Q: What chemical problem does this site pose?

A: The target, a Streptomyces YwqK family antitoxin, presents exposed aromatic rings between an acidic loop and a cluster of lysines. An antibody Fv must cover the greasy middle while accommodating oppositely charged edges. All structures and outcomes here are computed, not measured in a laboratory.

Q: The target sequence is: MDVLLPERPGQGAKGSYRSDQLDGEWTWYPESDGLLQQGAFADGAQHRTWRRWHATGNLLDEGTYAMGKKTGEWVTYGTEGKEQTRKNHR

The starting Fv is: VH: QVQLVQSGAEVRKPGASVKVSCKASGDSFRTYVYSWVRQAPGQGLEWMGGILPILGVTNYAQAFQGRVTITANESTSTAYMELSSLRSEDTAIYYCARLNLLYYALEYWGAGTLVTVSS VL: DIQMTQSPSTLSASIGDRVTITCRASEGDDDGFAWYQQKPGKAPKLLIYKADTLDSGAPSRFSGSGSGTDFTLTISSLQPDDFATYYCQQGSLLISTFGGGTKLEIK

Here is the predicted structure of the unmutated complex.
Amino acid sequence: MDVLLPERPGQGAKGSYRSDQLDGEWTWYPESDGLLQQGAFADGAQHRTWRRWHATGNLLDEGTYAMGKKTGEWVTYGTEGKEQTRKNHR
Amino acid sequence: QVQLVQSGAEVRKPGASVKVSCKASGDSFRTYVYSWVRQAPGQGLEWMGGILPILGVTNYAQAFQGRVTITANESTSTAYMELSSLRSEDTAIYYCARLNLLYYALEYWGAGTLVTVSS
Amino acid sequence: DIQMTQSPSTLSASIGDRVTITCRASEGDDDGFAWYQQKPGKAPKLLIYKADTLDSGAPSRFSGSGSGTDFTLTISSLQPDDFATYYCQQGSLLISTFGGGTKLEIK
Repeated sequence: MDVLLPERPGQGAKGSYRSDQLDGEWTWYPESDGLLQQGAFADGAQHRTWRRWHATGNLLDEGTYAMGKKTGEWVTYGTEGKEQTRKNHR
Repeated sequence: QVQLVQSGAEVRKPGASVKVSCKASGDSFRTYVYSWVRQAPGQGLEWMGGILPILGVTNYAQAFQGRVTITANESTSTAYMELSSLRSEDTAIYYCARLNLLYYALEYWGAGTLVTVSS
Repeated sequence: DIQMTQSPSTLSASIGDRVTITCRASEGDDDGFAWYQQKPGKAPKLLIYKADTLDSGAPSRFSGSGSGTDFTLTISSLQPDDFATYYCQQGSLLISTFGGGTKLEIK
């Protein structure tokens, strides 16, 4: 999964709007933590597929939210990319 | 080390509004989530809502929907919480806190702002 | 709409006791589960995150456990500094829910 990174300090988010509301996936990172995140929001809550990456660039975890609650299968990975946990959320 | 400095105590009459500020130290204010949690005398912690300034995304607890507005000013690294239509049961200490984005816990807390609502 | 049921609401114990506080979430998420300590007149302080990971500022006598919907905070040997109120919390990026709290008092 390719993720666009900001080219300059202070630029940390990319995504779309529809009718002046956040639309679709948004990618952002907290510069001080180095943790890149990607996902969508619905009514202010995490929604649909969410991914987070280690500072090394390898995937940290991936799964689905429904209105801020984890659903379905969630997988976590170590800094070298090896799967560590797999949990199912109802 | 992050510090969250809140505005001073407020006294209001029922029906009024109050706006509390929370200034964050350090860099990258806009990329973190700032949450507001209140505590009435002798009561537990009650989450009110939060904001992610870089996206302008807010979410509010259902109990406060329609009465609370959370905003942020990135140029001053300050989050705000405004509560309207105040009632006596809104008398409480109002805390701001910064969320850790890895494990979604409130890692840094302000010292709190007492808001007293009385006739 | 996650509900957090924390028990007991008040607990009396003596110095040296092993103390257990429980929290049940209507829908659980260990990775977003935390415990806080609060002393009178002070802001809450993060104690445990990810259900079982001790915050760097917390004494080693505190431990957390649990998965799914049932979570436990344990103090292995109660010290005078531990008399406080404890809160569980579960959250995601822009949602947090606290338990009702447990006041730990001197017996």

How are residues identified?

A: Numbering is sequential along each chain. Binder residues carry HC (heavy chain) or LC (light chain); unprefixed residues are the target's.

Q: How would a candidate carrying HC p.Leu52Ser fare against the starting design?

A: Likely far worse. In CDR-H2, the leucine rests against Trp28, which serine hardly reaches. HC Val57 also loses Phe41 and Gly44, suggesting that nonpolar bulk here supports neighbouring contacts. The start remains the working design.

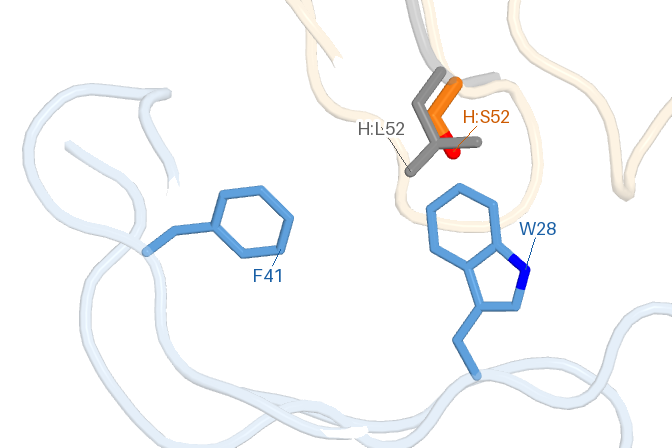
HC p.Leu52Ser beside Trp28 and Phe41, with old side chains gray, new ones orange and target residues blue. Each close-up shows one of several predicted models, with close polar atoms joined by dashes; the discussion ignores those that don't recur across predictions.

Q: Weaker or stronger with HC p.Thr31Ser/p.Leu52Ile/p.Thr58Ala/p.Leu101His?

A: Weaker, by prediction. HC Ile52 adds Phe41, and HC Ala58 stays peripheral. But HC Ser31 and HC His101 both leave Pro30 for Trp28, and LC Leu94 loses Phe41. No single mutation can be blamed, and none is kept.

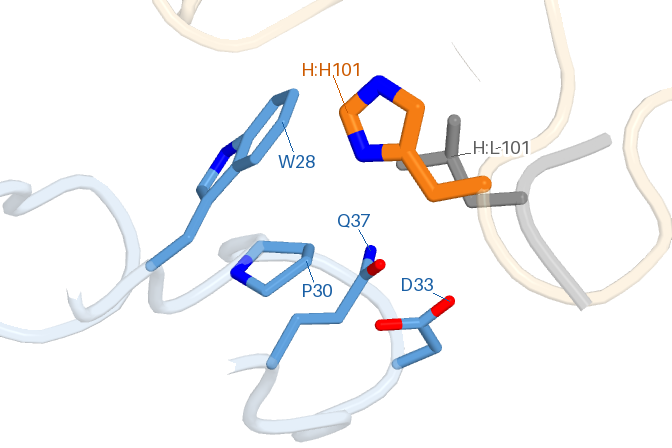
HC p.Leu101His near Trp28, Pro30, Asp33 and Gln37.

Q: Does HC p.Tyr32His with LC p.Asp29Ile/p.Asp31Phe/p.Leu94Phe weaken or strengthen binding?

A: It is predicted to weaken it greatly, leaving no reliable pose. Originally, HC Tyr32 hydrogen-bonds to Ser32 and Asp33, LC Leu94 touches Phe41, and both CDR-L1 aspartates form salt bridges with Lys70. Removing those charges plausibly contributes.

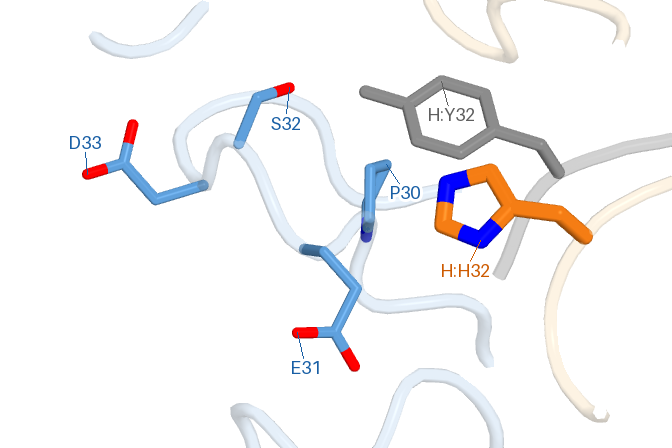
HC p.Tyr32His near Pro30, Glu31, Ser32 and Asp33.

Q: Is LC p.Leu94Ser good or bad news for binding?

A: Bad news, in the model. This CDR-L3 leucine lies against Phe41, whereas serine only grazes Gly68. LC Ser92 also loses its hydrogen bond to Gly68's backbone. A small polar group seems a poor cover for the ring.

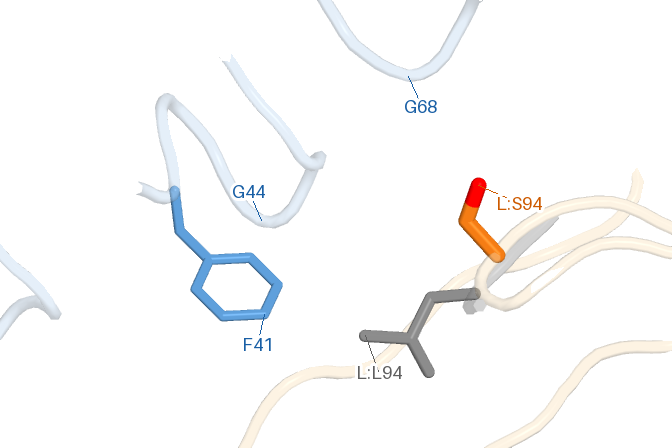
LC p.Leu94Ser near Phe41, Gly44 and Gly68.

Q: Is binding preserved, improved or reduced following HC p.Arg30His/p.Thr31Phe/p.Tyr32Gln?

A: Predicted binding is reduced. In CDR-H1, HC His30 and HC Gln32 make no lasting contact, forfeiting hydrogen bonds to Gly10's backbone, Ser32 and Asp33. HC Phe31 exchanges Pro30 for Gly12, apparently without compensating.

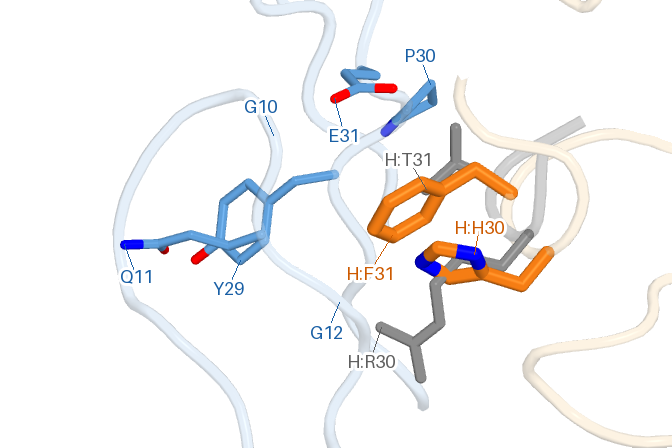
HC p.Arg30His/p.Thr31Phe near Gly10, Gln11, Gly12 and Tyr29 through Glu31.

Q: Does HC p.Thr31Ser/p.Val57Ile/p.Leu102Thr tighten or loosen the modelled complex?

A: It loosens it. HC Ile57 keeps valine's partners, but HC Ser31 only brushes Pro30, and HC Thr102 loses Leu60 while retaining the backbone bond to Arg52. Reduced nonpolar contact may explain it.

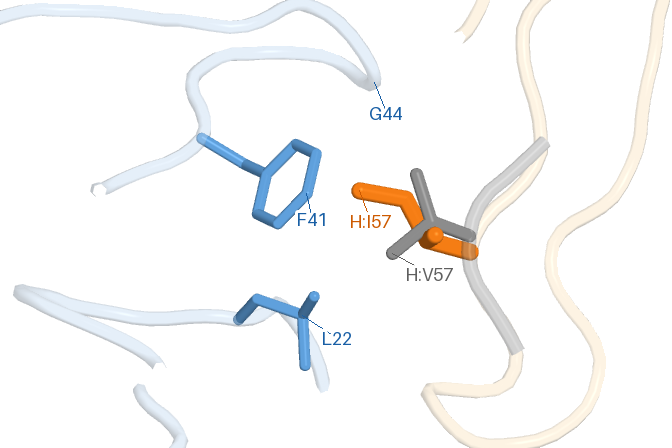
HC p.Val57Ile beside Leu22, Phe41 and Gly44.

Q: How would LC p.Leu94Tyr fare?

A: Likely far worse, with no dependable pose. Since serine also falls short, the space beside Phe41 may suit a medium aliphatic side chain better than a small polar group or large ring.

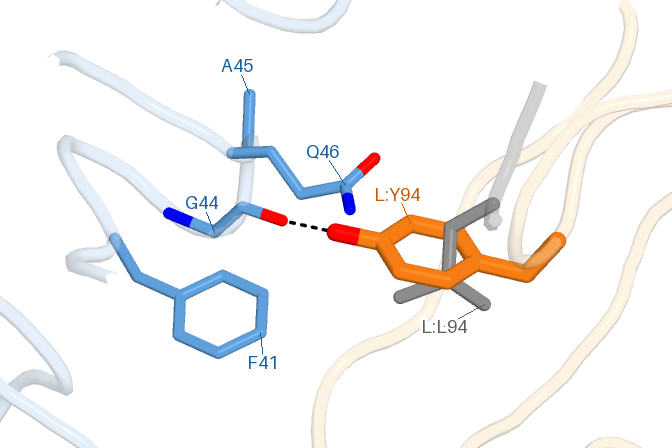
LC p.Leu94Tyr near Phe41, Gly44, Ala45 and Gln46.

Q: Weaker or stronger with HC p.Leu101His alone?

A: Stronger, by prediction, and it becomes the working design. This CDR-H3 histidine keeps leucine's Pro30 contact and backbone bond to Arg52, and adds a hydrogen bond to Gln37. Imidazole can both pack and hydrogen-bond, which seems to suit this partly polar spot. Its earlier companions apparently masked the benefit.

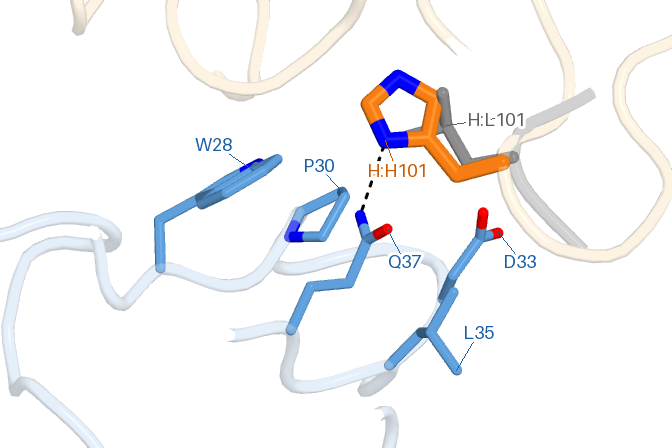
HC p.Leu101His among Trp28, Pro30, Asp33, Leu35 and Gln37.

Q: Does HC p.Tyr32Glu/p.Leu102Tyr/p.Ala105Gly/p.Leu106Phe weaken or strengthen binding?

A: It strengthens predicted binding, and all four are carried forward. HC Glu32 gives up Pro30 and Asp33 but hydrogen-bonds to the backbone of Glu31 and Ser32. The larger HC Tyr102 reaches Leu35 as well as Leu60. The other two make no stable target contact, and HC His101 loses its Gln37 bond. The gain belongs to the set.

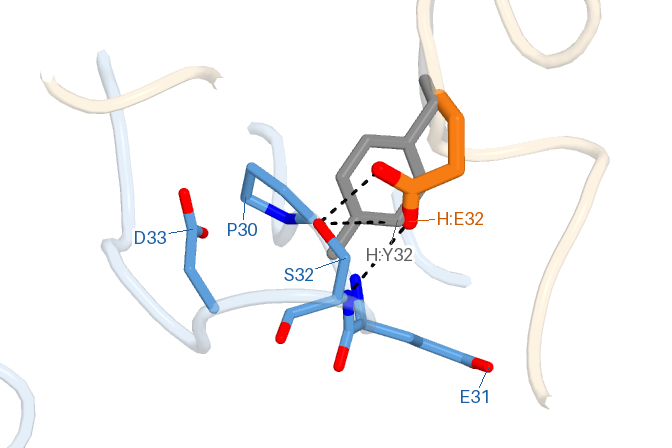
HC p.Tyr32Glu beside Pro30, Glu31, Ser32 and Asp33.

Q: Is HC p.Leu55Ile with LC p.Thr53Ile/p.Gly91Ser good or bad news?

A: Good news, in the model, and all three join the working design. HC Ile55 keeps Leu22, Trp26 and Phe41, adds Ala13 and Trp28, and bonds through its backbone to Tyr17. HC Val33 now meets Trp28, and HC Tyr104 bonds to Gln37. Neither LC position holds a target contact.

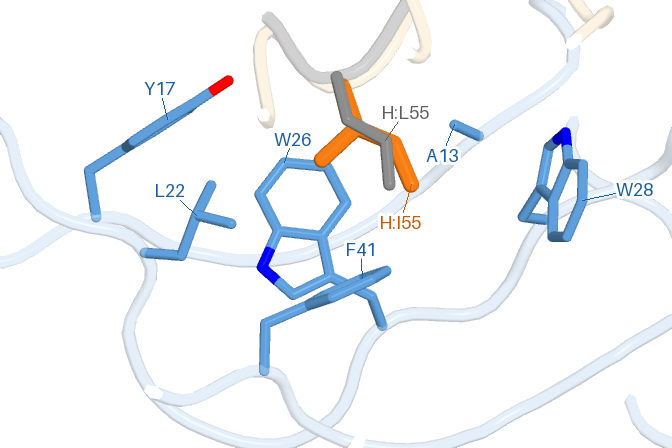
HC p.Leu55Ile among Ala13, Tyr17, Leu22, Trp26, Trp28 and Phe41.

Q: Is binding preserved, improved or reduced following HC p.Ser28Tyr/p.Ile54Tyr with LC p.Ser92Asp?

A: Predicted binding is sharply reduced, and the pose becomes uncertain. The original residues sit against Glu31, the Gly12–Ala13 segment and Gly68's backbone, respectively. Crowding by the tyrosines is one possible cause.

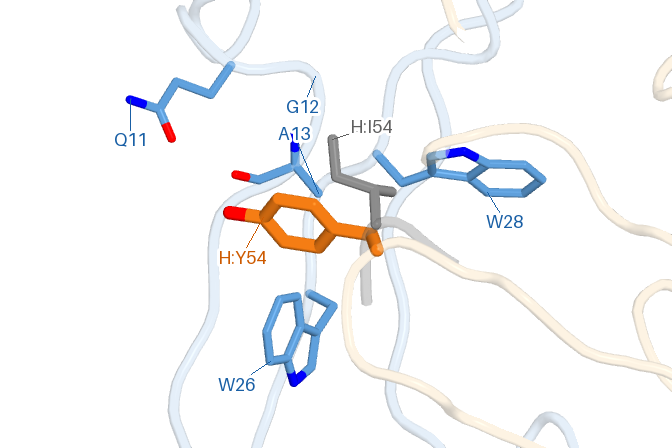
HC p.Ile54Tyr laid onto the earlier design's pose, near Gln11, Gly12, Ala13, Trp26 and Trp28.

Q: Does HC p.Thr31Ser/p.Glu32Tyr/p.Ile55Leu/p.Thr58Ala tighten or loosen the modelled complex?

A: It loosens it considerably. HC Ser31 loses a backbone bond to Trp28, HC Tyr32 trades the bonds to Glu31 and Ser32 for one to Asp33, and HC Leu55 loses Ala13 and Tyr17. HC Ala58 remains marginal. A new salt bridge from HC Arg30 to Glu31 does not rescue it.

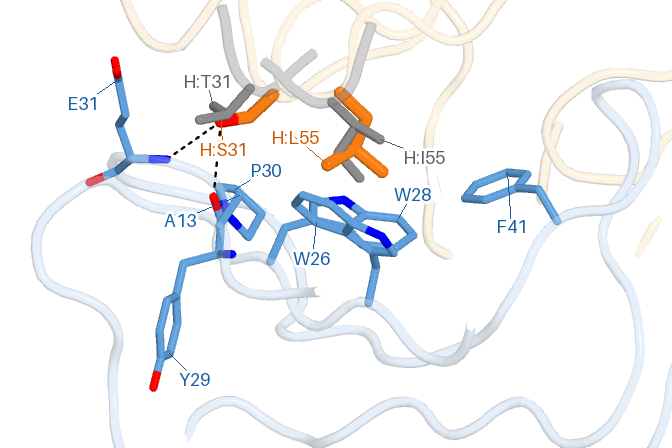
HC p.Thr31Ser/p.Ile55Leu near Ala13, Trp26, Trp28 through Glu31, and Phe41.

Q: How would HC p.Thr31Trp/p.Glu32Tyr with LC p.Leu93Tyr fare?

A: Likely far worse, without a trustworthy pose. Large rings replace two residues bonded to the acidic loop and a leucine nestled among Trp28, Phe41, Gln46 and Trp50. They may not fit.

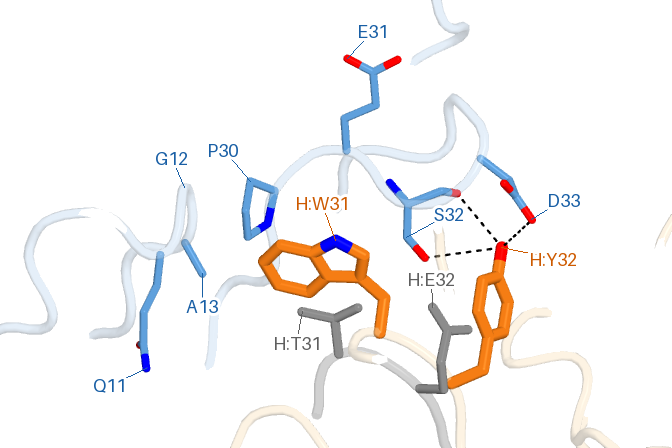
HC p.Thr31Trp/p.Glu32Tyr near Gln11 through Ala13 and Pro30 through Asp33.

Q: Weaker or stronger with HC p.Glu32Tyr alone?

A: Much weaker, by prediction. Tyrosine touches Pro30 and bonds to Ser32 but loses glutamate's bonds to the loop backbone, while HC Thr31 and HC Val33 lose Trp28. Despite the nearby acids, glutamate appears to anchor CDR-H1 better in this design.

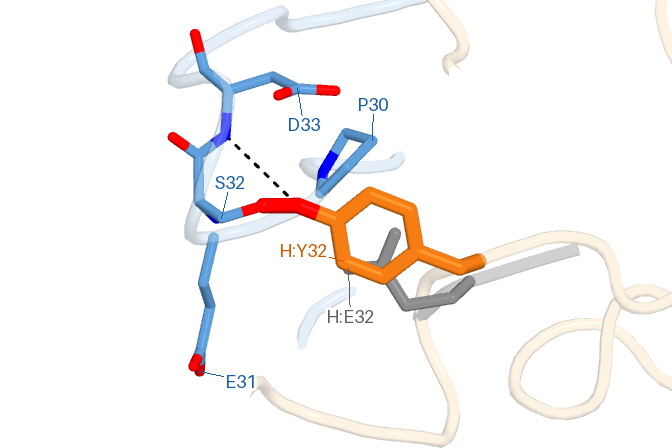
HC p.Glu32Tyr beside Pro30, Glu31, Ser32 and Asp33.

Q: Does HC p.Thr31Ser/p.Leu52Ile/p.Val57Leu with LC p.Leu93Ile weaken or strengthen binding?

A: It greatly weakens predicted binding. HC Ser31 loses Pro30, HC Leu57 loses Leu22, and LC Ser92 loses Gly68. Yet HC Ile52 gains Phe41 and LC Ile93 keeps every partner, so the contacts only partly explain so large a drop.

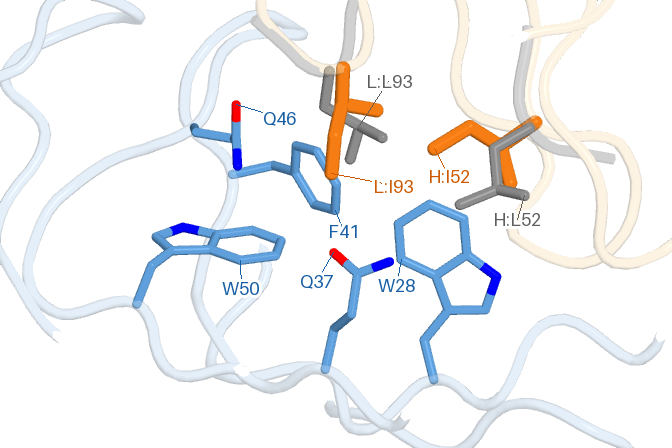
LC p.Leu93Ile and HC p.Leu52Ile near Trp28, Gln37, Phe41, Gln46 and Trp50.

Q: Is HC p.Val33Ile good or bad news?

A: Very bad news, in the model. Isoleucine loses valine's Trp28 contact, HC Tyr104 loses its bonds to Gln37 and Gln46, and LC Leu93 leaves Phe41. One extra carbon may displace the surrounding loops.

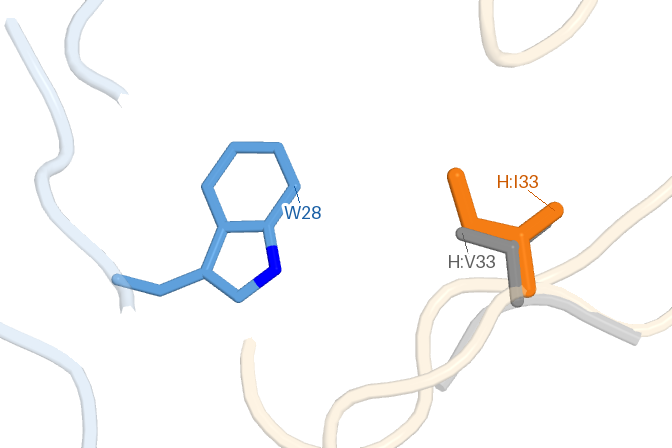
HC p.Val33Ile beside Trp28.

Q: Is binding preserved, improved or reduced following HC p.Ile55Leu alone?

A: Predicted binding is reduced. Leucine keeps Leu22, Trp26 and Phe41 but loses Ala13, Trp28 and the Tyr17 bond. The two residues are isomers, so isoleucine's branching near the backbone probably fits better.

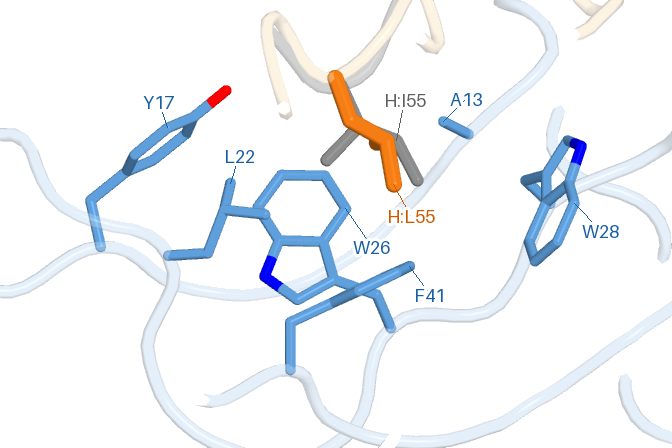
HC p.Ile55Leu among Ala13, Tyr17, Leu22, Trp26, Trp28 and Phe41.

Q: Which design is best overall?

A: The working design, carrying HC p.Tyr32Glu/p.Leu55Ile/p.Leu101His/p.Leu102Tyr/p.Ala105Gly/p.Leu106Phe and LC p.Thr53Ile/p.Gly91Ser. It is predicted to bind far better than the start, with a confidently modelled interface.

Its sequence is: VH: QVQLVQSGAEVRKPGASVKVSCKASGDSFRTEVYSWVRQAPGQGLEWMGGILPIIGVTNYAQAFQGRVTITANESTSTAYMELSSLRSEDTAIYYCARLNHYYYGFEYWGAGTLVTVSS VL: DIQMTQSPSTLSASIGDRVTITCRASEGDDDGFAWYQQKPGKAPKLLIYKADILDSGAPSRFSGSGSGTDFTLTISSLQPDDFATYYCQQSSLLISTFGGGTKLEIK

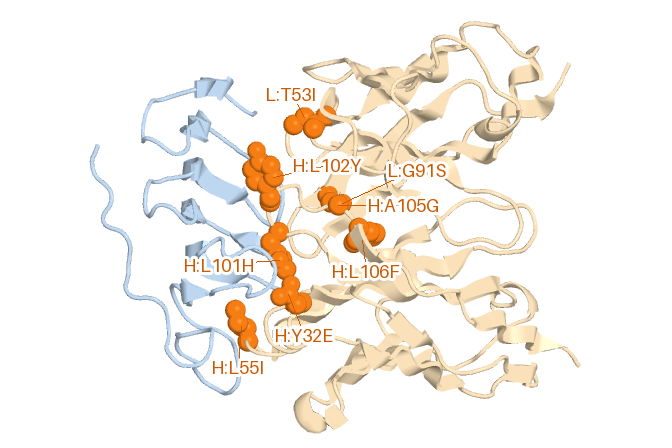
The final complex, with the target pale blue, the binder pale orange and side chains differing from the start as orange spheres.

Q: What does this target want from a binder?

A: The predictions favor closely fitted aliphatic side chains over Trp26, Trp28 and Phe41. Single mutations support HC Val33, HC Leu52, HC Ile55 and, in the starting context, LC Leu94; contacts also implicate HC Val57 and LC Leu93.

Around the acidic loop, they favor hydrogen bonding from HC Glu32 and HC His101, with HC Thr31 against Pro30. On less direct evidence, HC Tyr102 covers Leu35 and Leu60, HC Tyr104 engages Gln37 and Gln46, and CDR-L1 carboxylates pair with Lys69, Lys70 and Lys87.

They disfavor serine at HC 52 or LC 94, tyrosine at LC 94, and restoring tyrosine at HC 32. Even conservative swaps deserve caution near Trp28, where one added or relocated carbon costs predicted affinity.